Side-chain preferences of an antibody Fv against Pantoea DNA polymerase V

This site on DNA polymerase V from Pantoea poses a mixed chemical problem. Acidic and basic side chains lie among hydrophobic ones across helices, strands and a serine-rich loop, so a binder must cover nonpolar surface while satisfying the polar groups beside it.

Target sequence, possibly a single domain: MLRECEKEVAFRNAIRRDAKGRCTVMTVDFVQELAKLNWHFTLKEANRWVEIYICTFRDVSTKEGEERTFQVFSPSGSV

Starting Fv: VH: QVQLQQSGAELVRPGTSVKISCKASGYDFSDNNMGWVKQRPGHGLEWIGDIDIGDDEINYNEKFKGKATLTADTSSSTAYMQLSSLTSEDSAVYFCATAEVIDLYWGQGTTLTVSS VL: DIQMTQSSSSFSVSLGDRTTITCKASEDIDGRLAWFQQKPGNAPRLLISGASLLQTGVPSRFSGSGSGKDYTLSITSLQTEDVATYYCQQYKKRLGTFGGGTKLEIK

Predicted structure:
């Protein structure tokens, strides 16, 4: 597996569904899944990776800080 | 395997309406969204809007408010886009698309020709 | 809205050559840029996200780079199947706007 593929695997393994069935990733879970594959990211590094590379998710966090929540986003980007 | 199958090409007169369908399979339609894209020669790609299937939440690009109406039927796993008061400016290829997890899936496109 | 400009609408290129397609954003998009490939009669296909991350199944002859407002897609050793129209799209702000496209043609 290419090393970047491992980061995508960790991201997929961190997915949970909310009450409406929407795919959701919390950064704390993503960091834990990365660590299982020997990628040791800080919360800040993990947040930036999602923000840059996962074009189908957006930050939907309600609290300040580095523990972010990302959720699958409409493909039109209009939400 | 995710598939989006759109209805066939349409040839219609100005001032009429048309309804384009997008039938989904291979994933949980009710837990997802459906977006719609317009493509005209020389004009690139424009998002029309999207519908969150589960709660029927609809968001339109301002340019298409009043032109497009998005609906969905969960029993048939089919999303619809109705275009009203058709003019030659509405002649285009229209795509449906969904973000299923981190991947994007697109329908094959529906060509609409508005001709007098 | 963020405007995305692809300055060339088409290029004529030879098989096996290197080519570069450019895309300029009207404001800083922080690397939140996608490249799509569209062949005639088909839907767009996502090639690159985050300006530089190749999607699964995309040949390694494709690469992307850039930052701020200025981004490029490069194709080395052009193949016949690479003849298509290429669109950039920003996803920093809603709406996720596309460039006007750049069509690659064979000389």
């Amino acid at each position: 597996m290419l090393r970047e593929c491992e980061k995508e695997v960790a991201f997929r393994n961190a997915i949970r569904r909310d009450a409406k069935g929407r795919c959701t990733v919390m950064t704390v879970d993503f960091v834990q899944e990365l660590a299982k594959l020997n990628w040791h990211f800080t919360l800040k590094e993990a947040n930036r990776w999602v923000e840059i590379y996962i074009c189908t998710f957006r930050d939907v966090s309600t609290k300040e800080g580095e523990e972010r929540t990302f959720q699958v986003f409409s493909p039109s980007g209009s939400v | 395997q995710v598939q989006l199958q759109q209805s066939g090409a349409e040839l219609v007169r100005p001032g009429t309406s048309v309804k384009i369908s997008c039938k989904a399979s291979g994933y949980d339609f009710s837990d997802n969204n459906m977006g719609w894209v317009k493509q005209r020669p020389g004009h690139g790609l424009e998002w029309i809007g999207d519908i969150d299937i589960g709660d029927d939440e609809i968001n339109y690009n301002e340019k298409f408010k009043g032109k497009a109406t998005l609906t969905a039927d969960t029993s048939s796993s089919t999303a619809y886009m109705q275009l009203s008061s058709l003019t030659s400016e509405d002649s285009a290829v229209y795509f449906c698309a969904t973000a299923e997890v981190i991947d994007l899936y697109w329908g094959q496109g529906t060509t609409l020709t508005v001709s007098s | 809205d963020i405007q995305m400009t692809q300055s060339s609408s088409s290029f004529s290129v030879s098989l096996g050559d290197r080519t570069t397609i450019t895309c300029k954003a009207s404001e800083d998009i922080d690397g939140r840029l996608a490249w799509f490939q569209q062949k005639p009669g088909n839907a767009p296909r996502l090639l690159i996200s985050g300006a530089s991350l190749l999607q699964t199944g995309v040949p390694s002859r494709f690469s992307g780079s850039g930052s701020g407002k200025d981004y490029t897609l490069s194709i080395t050793s052009l193949q016949t199947e690479d003849v298509a129209t290429y669109y950039c799209q920003q996803y920093k702000k809603r709406l996720g706007t596309f460039g006007g496209g750049t069509k690659l043609e064979i000389k």

All structures and outcomes here are model predictions, untested by experiment. The prefixes H: and L: mark the binder's heavy and light chains, and unprefixed residues belong to the target. Numbering is sequential along each chain. Each variant is compared with the baseline, the best design so far.

Variant 1. H:D31W + L:G50K is tried, and predicted binding drops sharply. Originally, H:Asp31 in CDR-H1 rests against Gly21, and L:Gly50 in CDR-L2 grazes Ile52 and Tyr53. Neither replacement can be placed reliably. Added bulk may be responsible, but the two edits cannot be separated, and both are discarded.

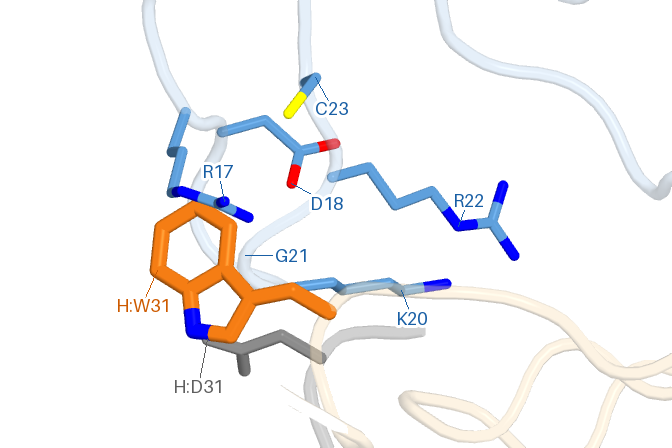
H:D31W is overlaid on the earlier pose near Arg17, Gly21 and Arg22, with the old side chain gray, the new one orange and target residues blue. Each close-up shows one of several predicted models, with close polar atoms joined by dashes; the text follows the consensus of the predictions, so the two can differ.

Variant 2. With L:R94K, modelled binding holds steady. The CDR-L3 arginine lies against Phe73 and Ser78, whereas lysine only brushes Arg58, Gly77 and Val79. A backbone hydrogen bond to Thr56 also shifts from H:Val101 to H:Ile102. The arginine's packing appears dispensable, but the baseline stands.

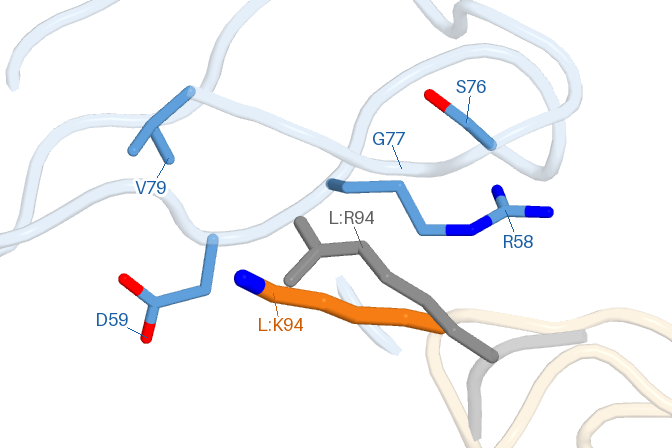
L:R94K is shown near Arg58, Gly77 and Val79, with the old binder overlaid on the new pose.

Variant 3. If L:S49T is made, the binder is expected to bind better. Both serine and threonine at this framework position hydrogen-bond to the Tyr53 backbone, so the contacts do not explain the gain. Threonine's branching might steady the hydroxyl. The edit enters the baseline.

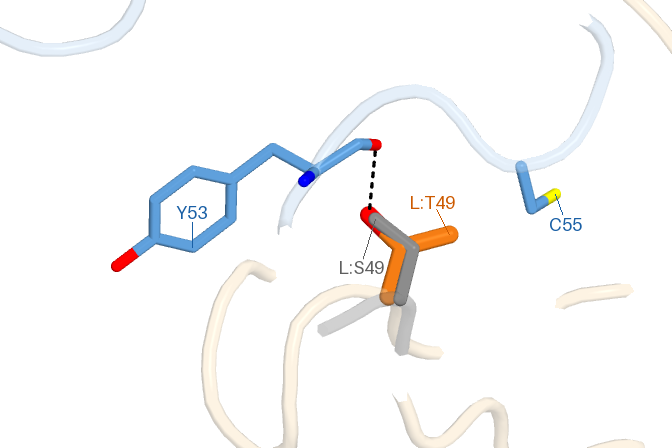
L:S49T is shown with Tyr53 and Cys55.

Variant 4. The H:E100D + H:I102H form is predicted to grip the target less tightly. In CDR-H3, H:Ile102 nestles among Glu8, Phe11, Arg12, Ile54 and Phe57, of which histidine retains only Glu8 and Ile54. H:Asp100 trades a marginal contact with Arg17 for others with Cys23 and Val72. The H:Asp103 salt bridge to Arg12 disappears, although CDR-H1 gains contacts. Poorer hydrophobic packing is a plausible cause, but neither edit is isolated, and neither is kept.

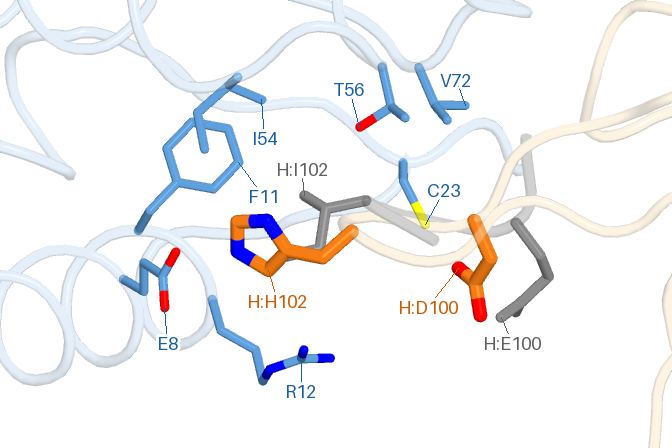
H:E100D + H:I102H is shown with Glu8, Phe11, Arg12, Cys23 and Ile54.

Variant 5. As a variant of the baseline, H:N33Y is an equally effective binder in the model. The CDR-H1 asparagine contacts Ser74, while tyrosine also reaches Phe73 and Arg22, hydrogen-bonding to the latter. Ser76 gains a backbone hydrogen bond with L:Gly96 but loses packing from H:Asp50. The added contacts bring no net benefit, and the edit is not adopted.

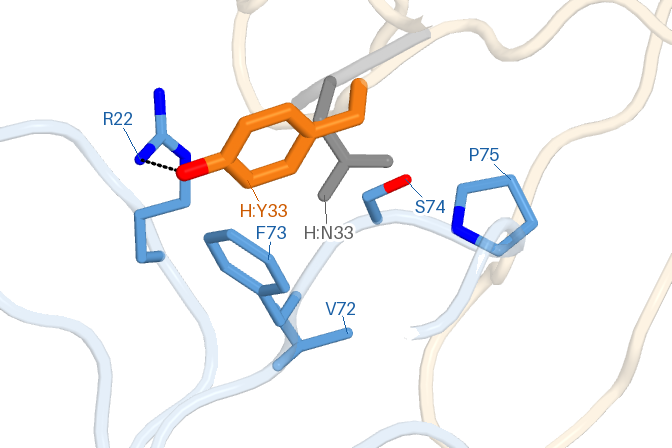
H:N33Y is shown with Arg22, Phe73 and Ser74.

Variant 6. For L:D30H, predicted affinity is diminished. The CDR-L1 aspartate forms a salt bridge with Arg48, whereas histidine merely skims Ile52. Loss of the charge pair probably accounts for the decline, and aspartate stays.

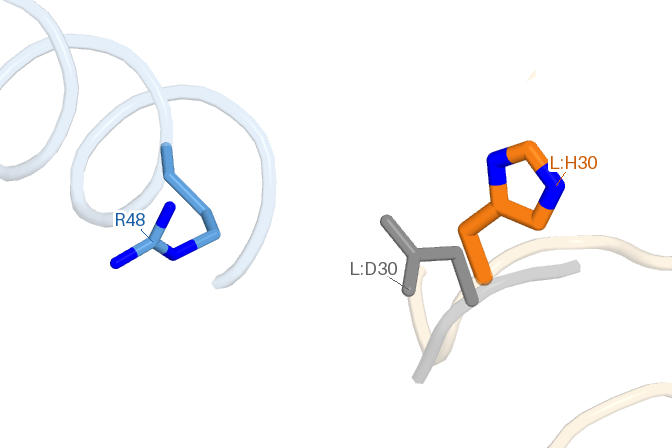
L:D30H is shown with Arg48.

Variant 7. H:L104W + L:G50A is tried, and computed binding falls steeply. In CDR-H3, tryptophan extends leucine's Pro75 contact to Thr56 and Phe73. Alanine presses on Ile52 and Tyr53, replacing glycine's backbone hydrogen bond with Ile52. Meanwhile L:Thr49 loses its bond to Tyr53, L:Leu53 leaves Glu4 and H:Ile102 leaves Phe57. Either enlargement could be wedging the surfaces apart, and both are dropped.

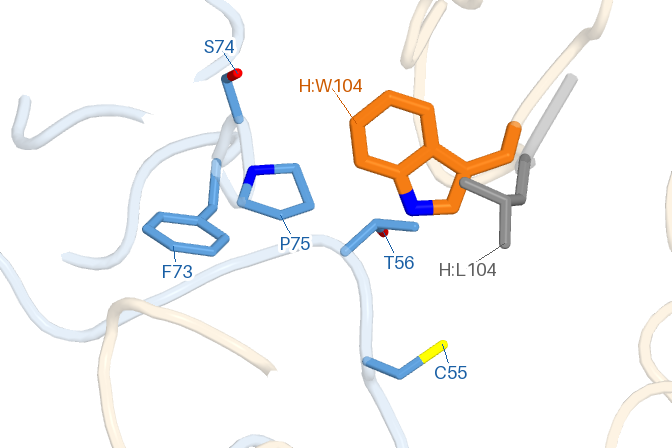
H:L104W is shown with Thr56, Phe73 and Pro75.

Variant 8. With H:N33Y + L:L53M, predicted binding improves. Tyrosine adds Phe73 to the Ser74 contact, and methionine in CDR-L2 covers Glu4 and Tyr53 as leucine does. H:Asp31 gains a backbone hydrogen bond to Arg22, while H:Asp50 loses its packing on Ser76. Since H:N33Y alone is neutral, the gain seems to need methionine, whose flexible chain may fit better, either by itself or together with the tyrosine. Both edits are carried forward.

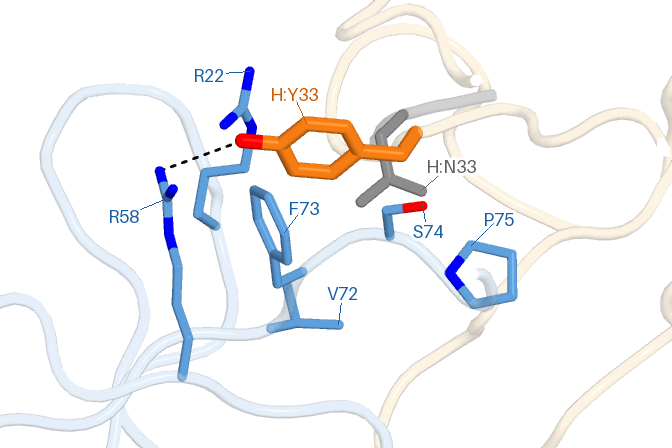
H:N33Y is shown with Arg22, Arg58, Phe73 and Ser74.

Variant 9. If L:T49S is made, the binder is expected to bind equally well. The hydrogen bond to the Tyr53 backbone persists, CDR-H3 gains contacts with Cys23 and Thr56, and L:Arg32 loses packing against Glu51. Threonine remains, although its earlier advantage appears to depend on context.

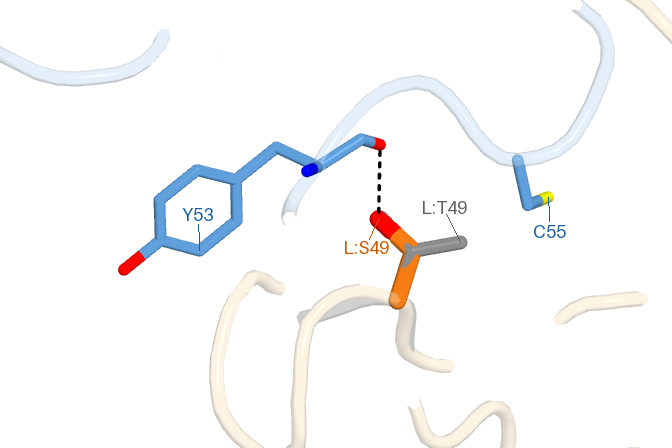
L:T49S is shown with Tyr53 and Cys55.

Variant 10. The L:R32Y form grips the target far less tightly in the model. The CDR-L1 arginine both lies against Glu51 and forms a salt bridge with it. Tyrosine contacts Glu51 and Ile52 but carries no charge, suggesting that packing cannot replace this ion pair. Arginine is retained.

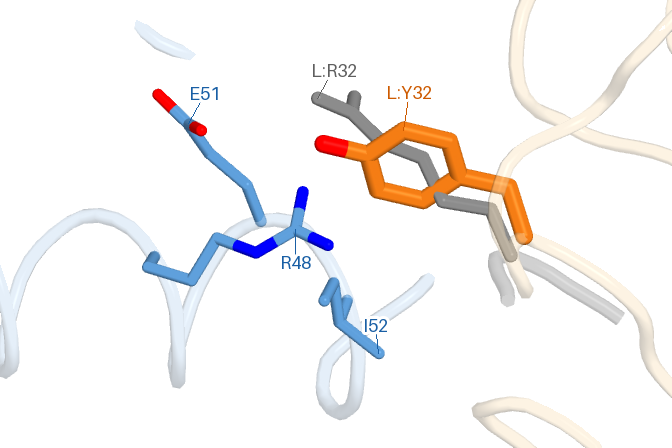
L:R32Y is shown with Arg48, Glu51 and Ile52.

Variant 11. As a variant of the baseline, L:K92R is predicted to be a comparable binder. Neither side chain at this CDR-L3 position contacts the target consistently, which probably explains the tolerance. L:Arg32 comes near the like-charged Arg48 without evident cost. The baseline is unchanged.

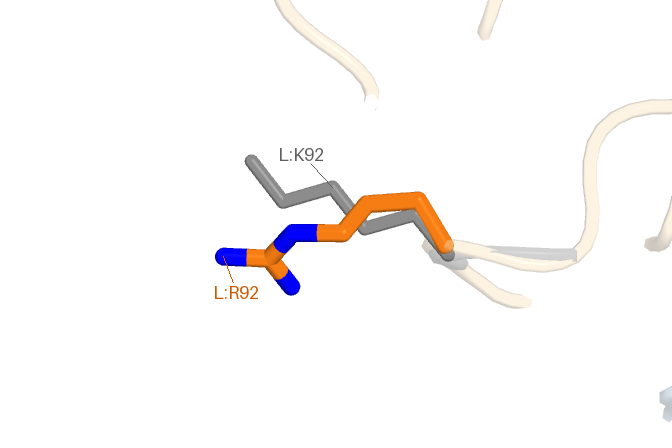
L:K92R is shown with no target residue close enough to draw.

Variant 12. For H:G35M + H:D55Y, computed affinity is retained. Methionine in CDR-H1 sits against Ser74 and Pro75, where glycine scarcely reaches Pro75. In CDR-H2, tyrosine exchanges aspartate's Lys20 salt bridge for a hydrogen bond to Asp18 and packing along Lys20 and Arg22. L:Arg94 also bonds to the Gly77 backbone. Gains and losses may cancel, and neither edit is kept.

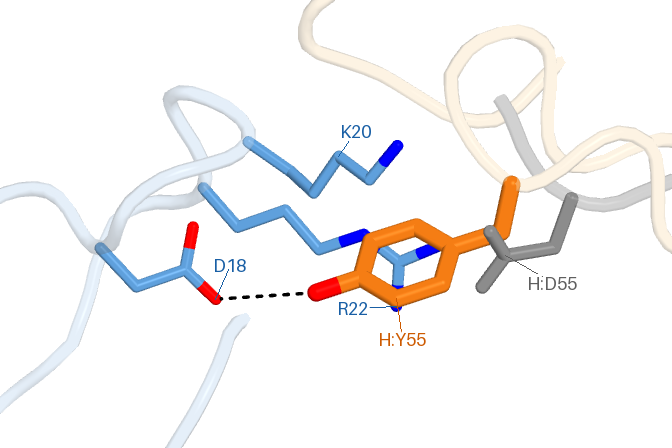
H:D55Y is shown with Asp18, Lys20 and Arg22.

Variant 13. H:Y33R + L:L95S is tried, and modelled binding holds steady. Arginine keeps tyrosine's Phe73 contact but not Ser74, while serine in CDR-L3, like leucine, only brushes the loop around Ser78. H:Asp50 loses hydrogen bonds to Ser76 and Ser78, perhaps offset by a new one from L:Gln89 to the Ser76 backbone. The baseline stands.

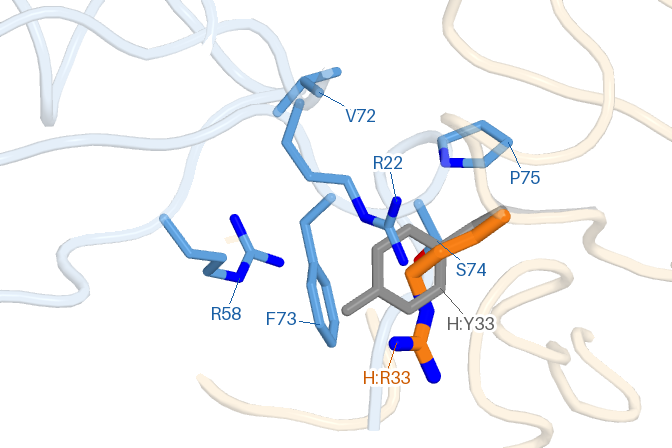
H:Y33R is shown with Arg22, Arg58, Phe73 and Ser74.

Variant 14. With L:D30S + L:G50S, predicted binding weakens greatly. L:Ser30 gives up the Arg48 salt bridge and finds no stable partner. L:Ser50 turns glycine's light touch into packing on Ile52 and a hydrogen bond to its backbone, yet H:Ile102 loses Phe57 and H:Leu104 loses Thr56. Lost charge and crowding may both contribute, and the pair is rejected.

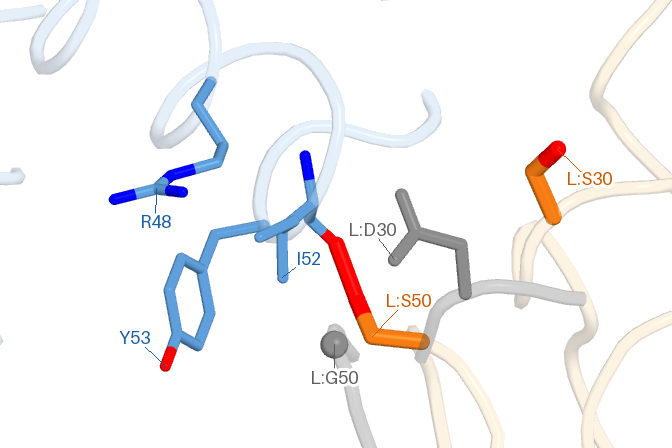
L:D30S + L:G50S is shown with Arg48, Ile52 and Tyr53.

Variant 15. If L:R94Y is made, the binder is expected to bind better. Arginine here lies along Ser78 and Val79, whereas tyrosine meets Phe73. H:Ala97 gains contact with Pro75, although hydrogen bonds from H:Asp31 to Arg22 and H:Asp50 to Ser78 are lost. An aromatic ring plausibly suits Phe73 better than arginine or lysine does. The edit joins the baseline.

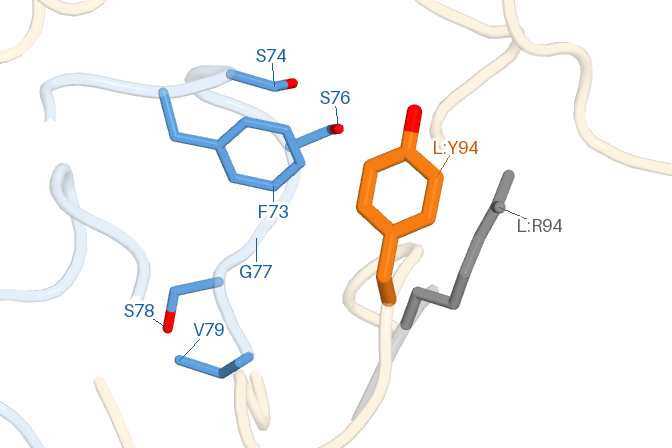
L:R94Y is shown with Phe73, Ser78 and Val79.

Variant 16. The H:D31P form is predicted to grip just as tightly. Proline keeps the Gly21 contact and replaces aspartate's Arg17 salt bridge with packing against Arg22, while L:Tyr91 loses packing on Ile52. This salt bridge appears replaceable, but the edit is not adopted.

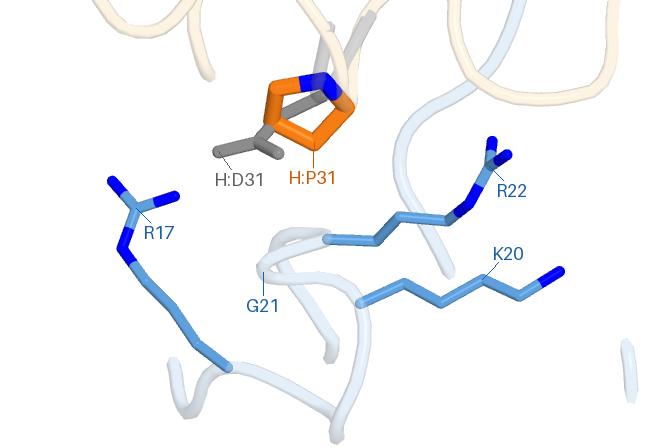
H:D31P is shown with Arg17, Gly21 and Arg22.

The best design overall is variant 15, which carries H:N33Y + L:S49T + L:L53M + L:R94Y. It is predicted to bind far better than the start, through a confidently modelled interface.

Final Fv: VH: QVQLQQSGAELVRPGTSVKISCKASGYDFSDNYMGWVKQRPGHGLEWIGDIDIGDDEINYNEKFKGKATLTADTSSSTAYMQLSSLTSEDSAVYFCATAEVIDLYWGQGTTLTVSS VL: DIQMTQSSSSFSVSLGDRTTITCKASEDIDGRLAWFQQKPGNAPRLLITGASMLQTGVPSRFSGSGSGKDYTLSITSLQTEDVATYYCQQYKKYLGTFGGGTKLEIK

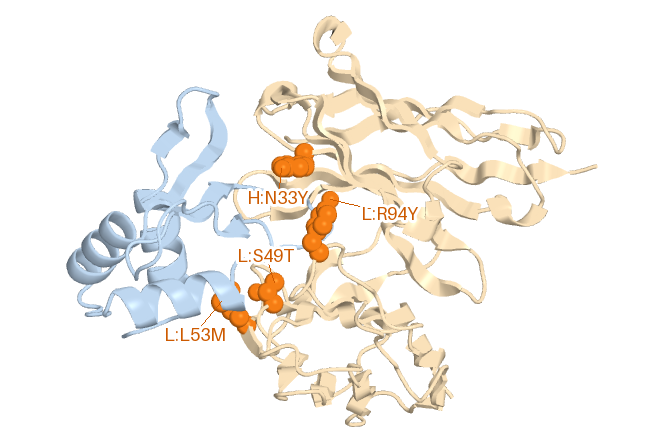
The final complex is shown with the target pale blue, the binder pale orange and side chains that differ from the start as orange spheres.

Against this target, the predictions favor complementary charges in CDR-L1, with basic L:Arg32 facing Glu51 and acidic L:Asp30 retained, although its Arg48 bridge is not among the final contacts. In CDR-H3, they support keeping aliphatic H:Ile102 against Phe11, Ile54 and Phe57, and acidic H:Asp103 beside Arg12. They also favor a small hydroxyl side chain at L:49 for the Tyr53 backbone, methionine at L:53 in a design carrying H:Tyr33, and tyrosine at L:94 against Phe73. Positions H:31, H:33, H:55 and L:92 tolerate some change.

The predictions argue against removing the CDR-L1 charges. They also suggest avoiding tryptophan at H:31 or H:104 and any side chain at L:Gly50, although those edits occur only in pairs. Extra contacts alone do not ensure stronger predicted binding, particularly when they displace existing ones.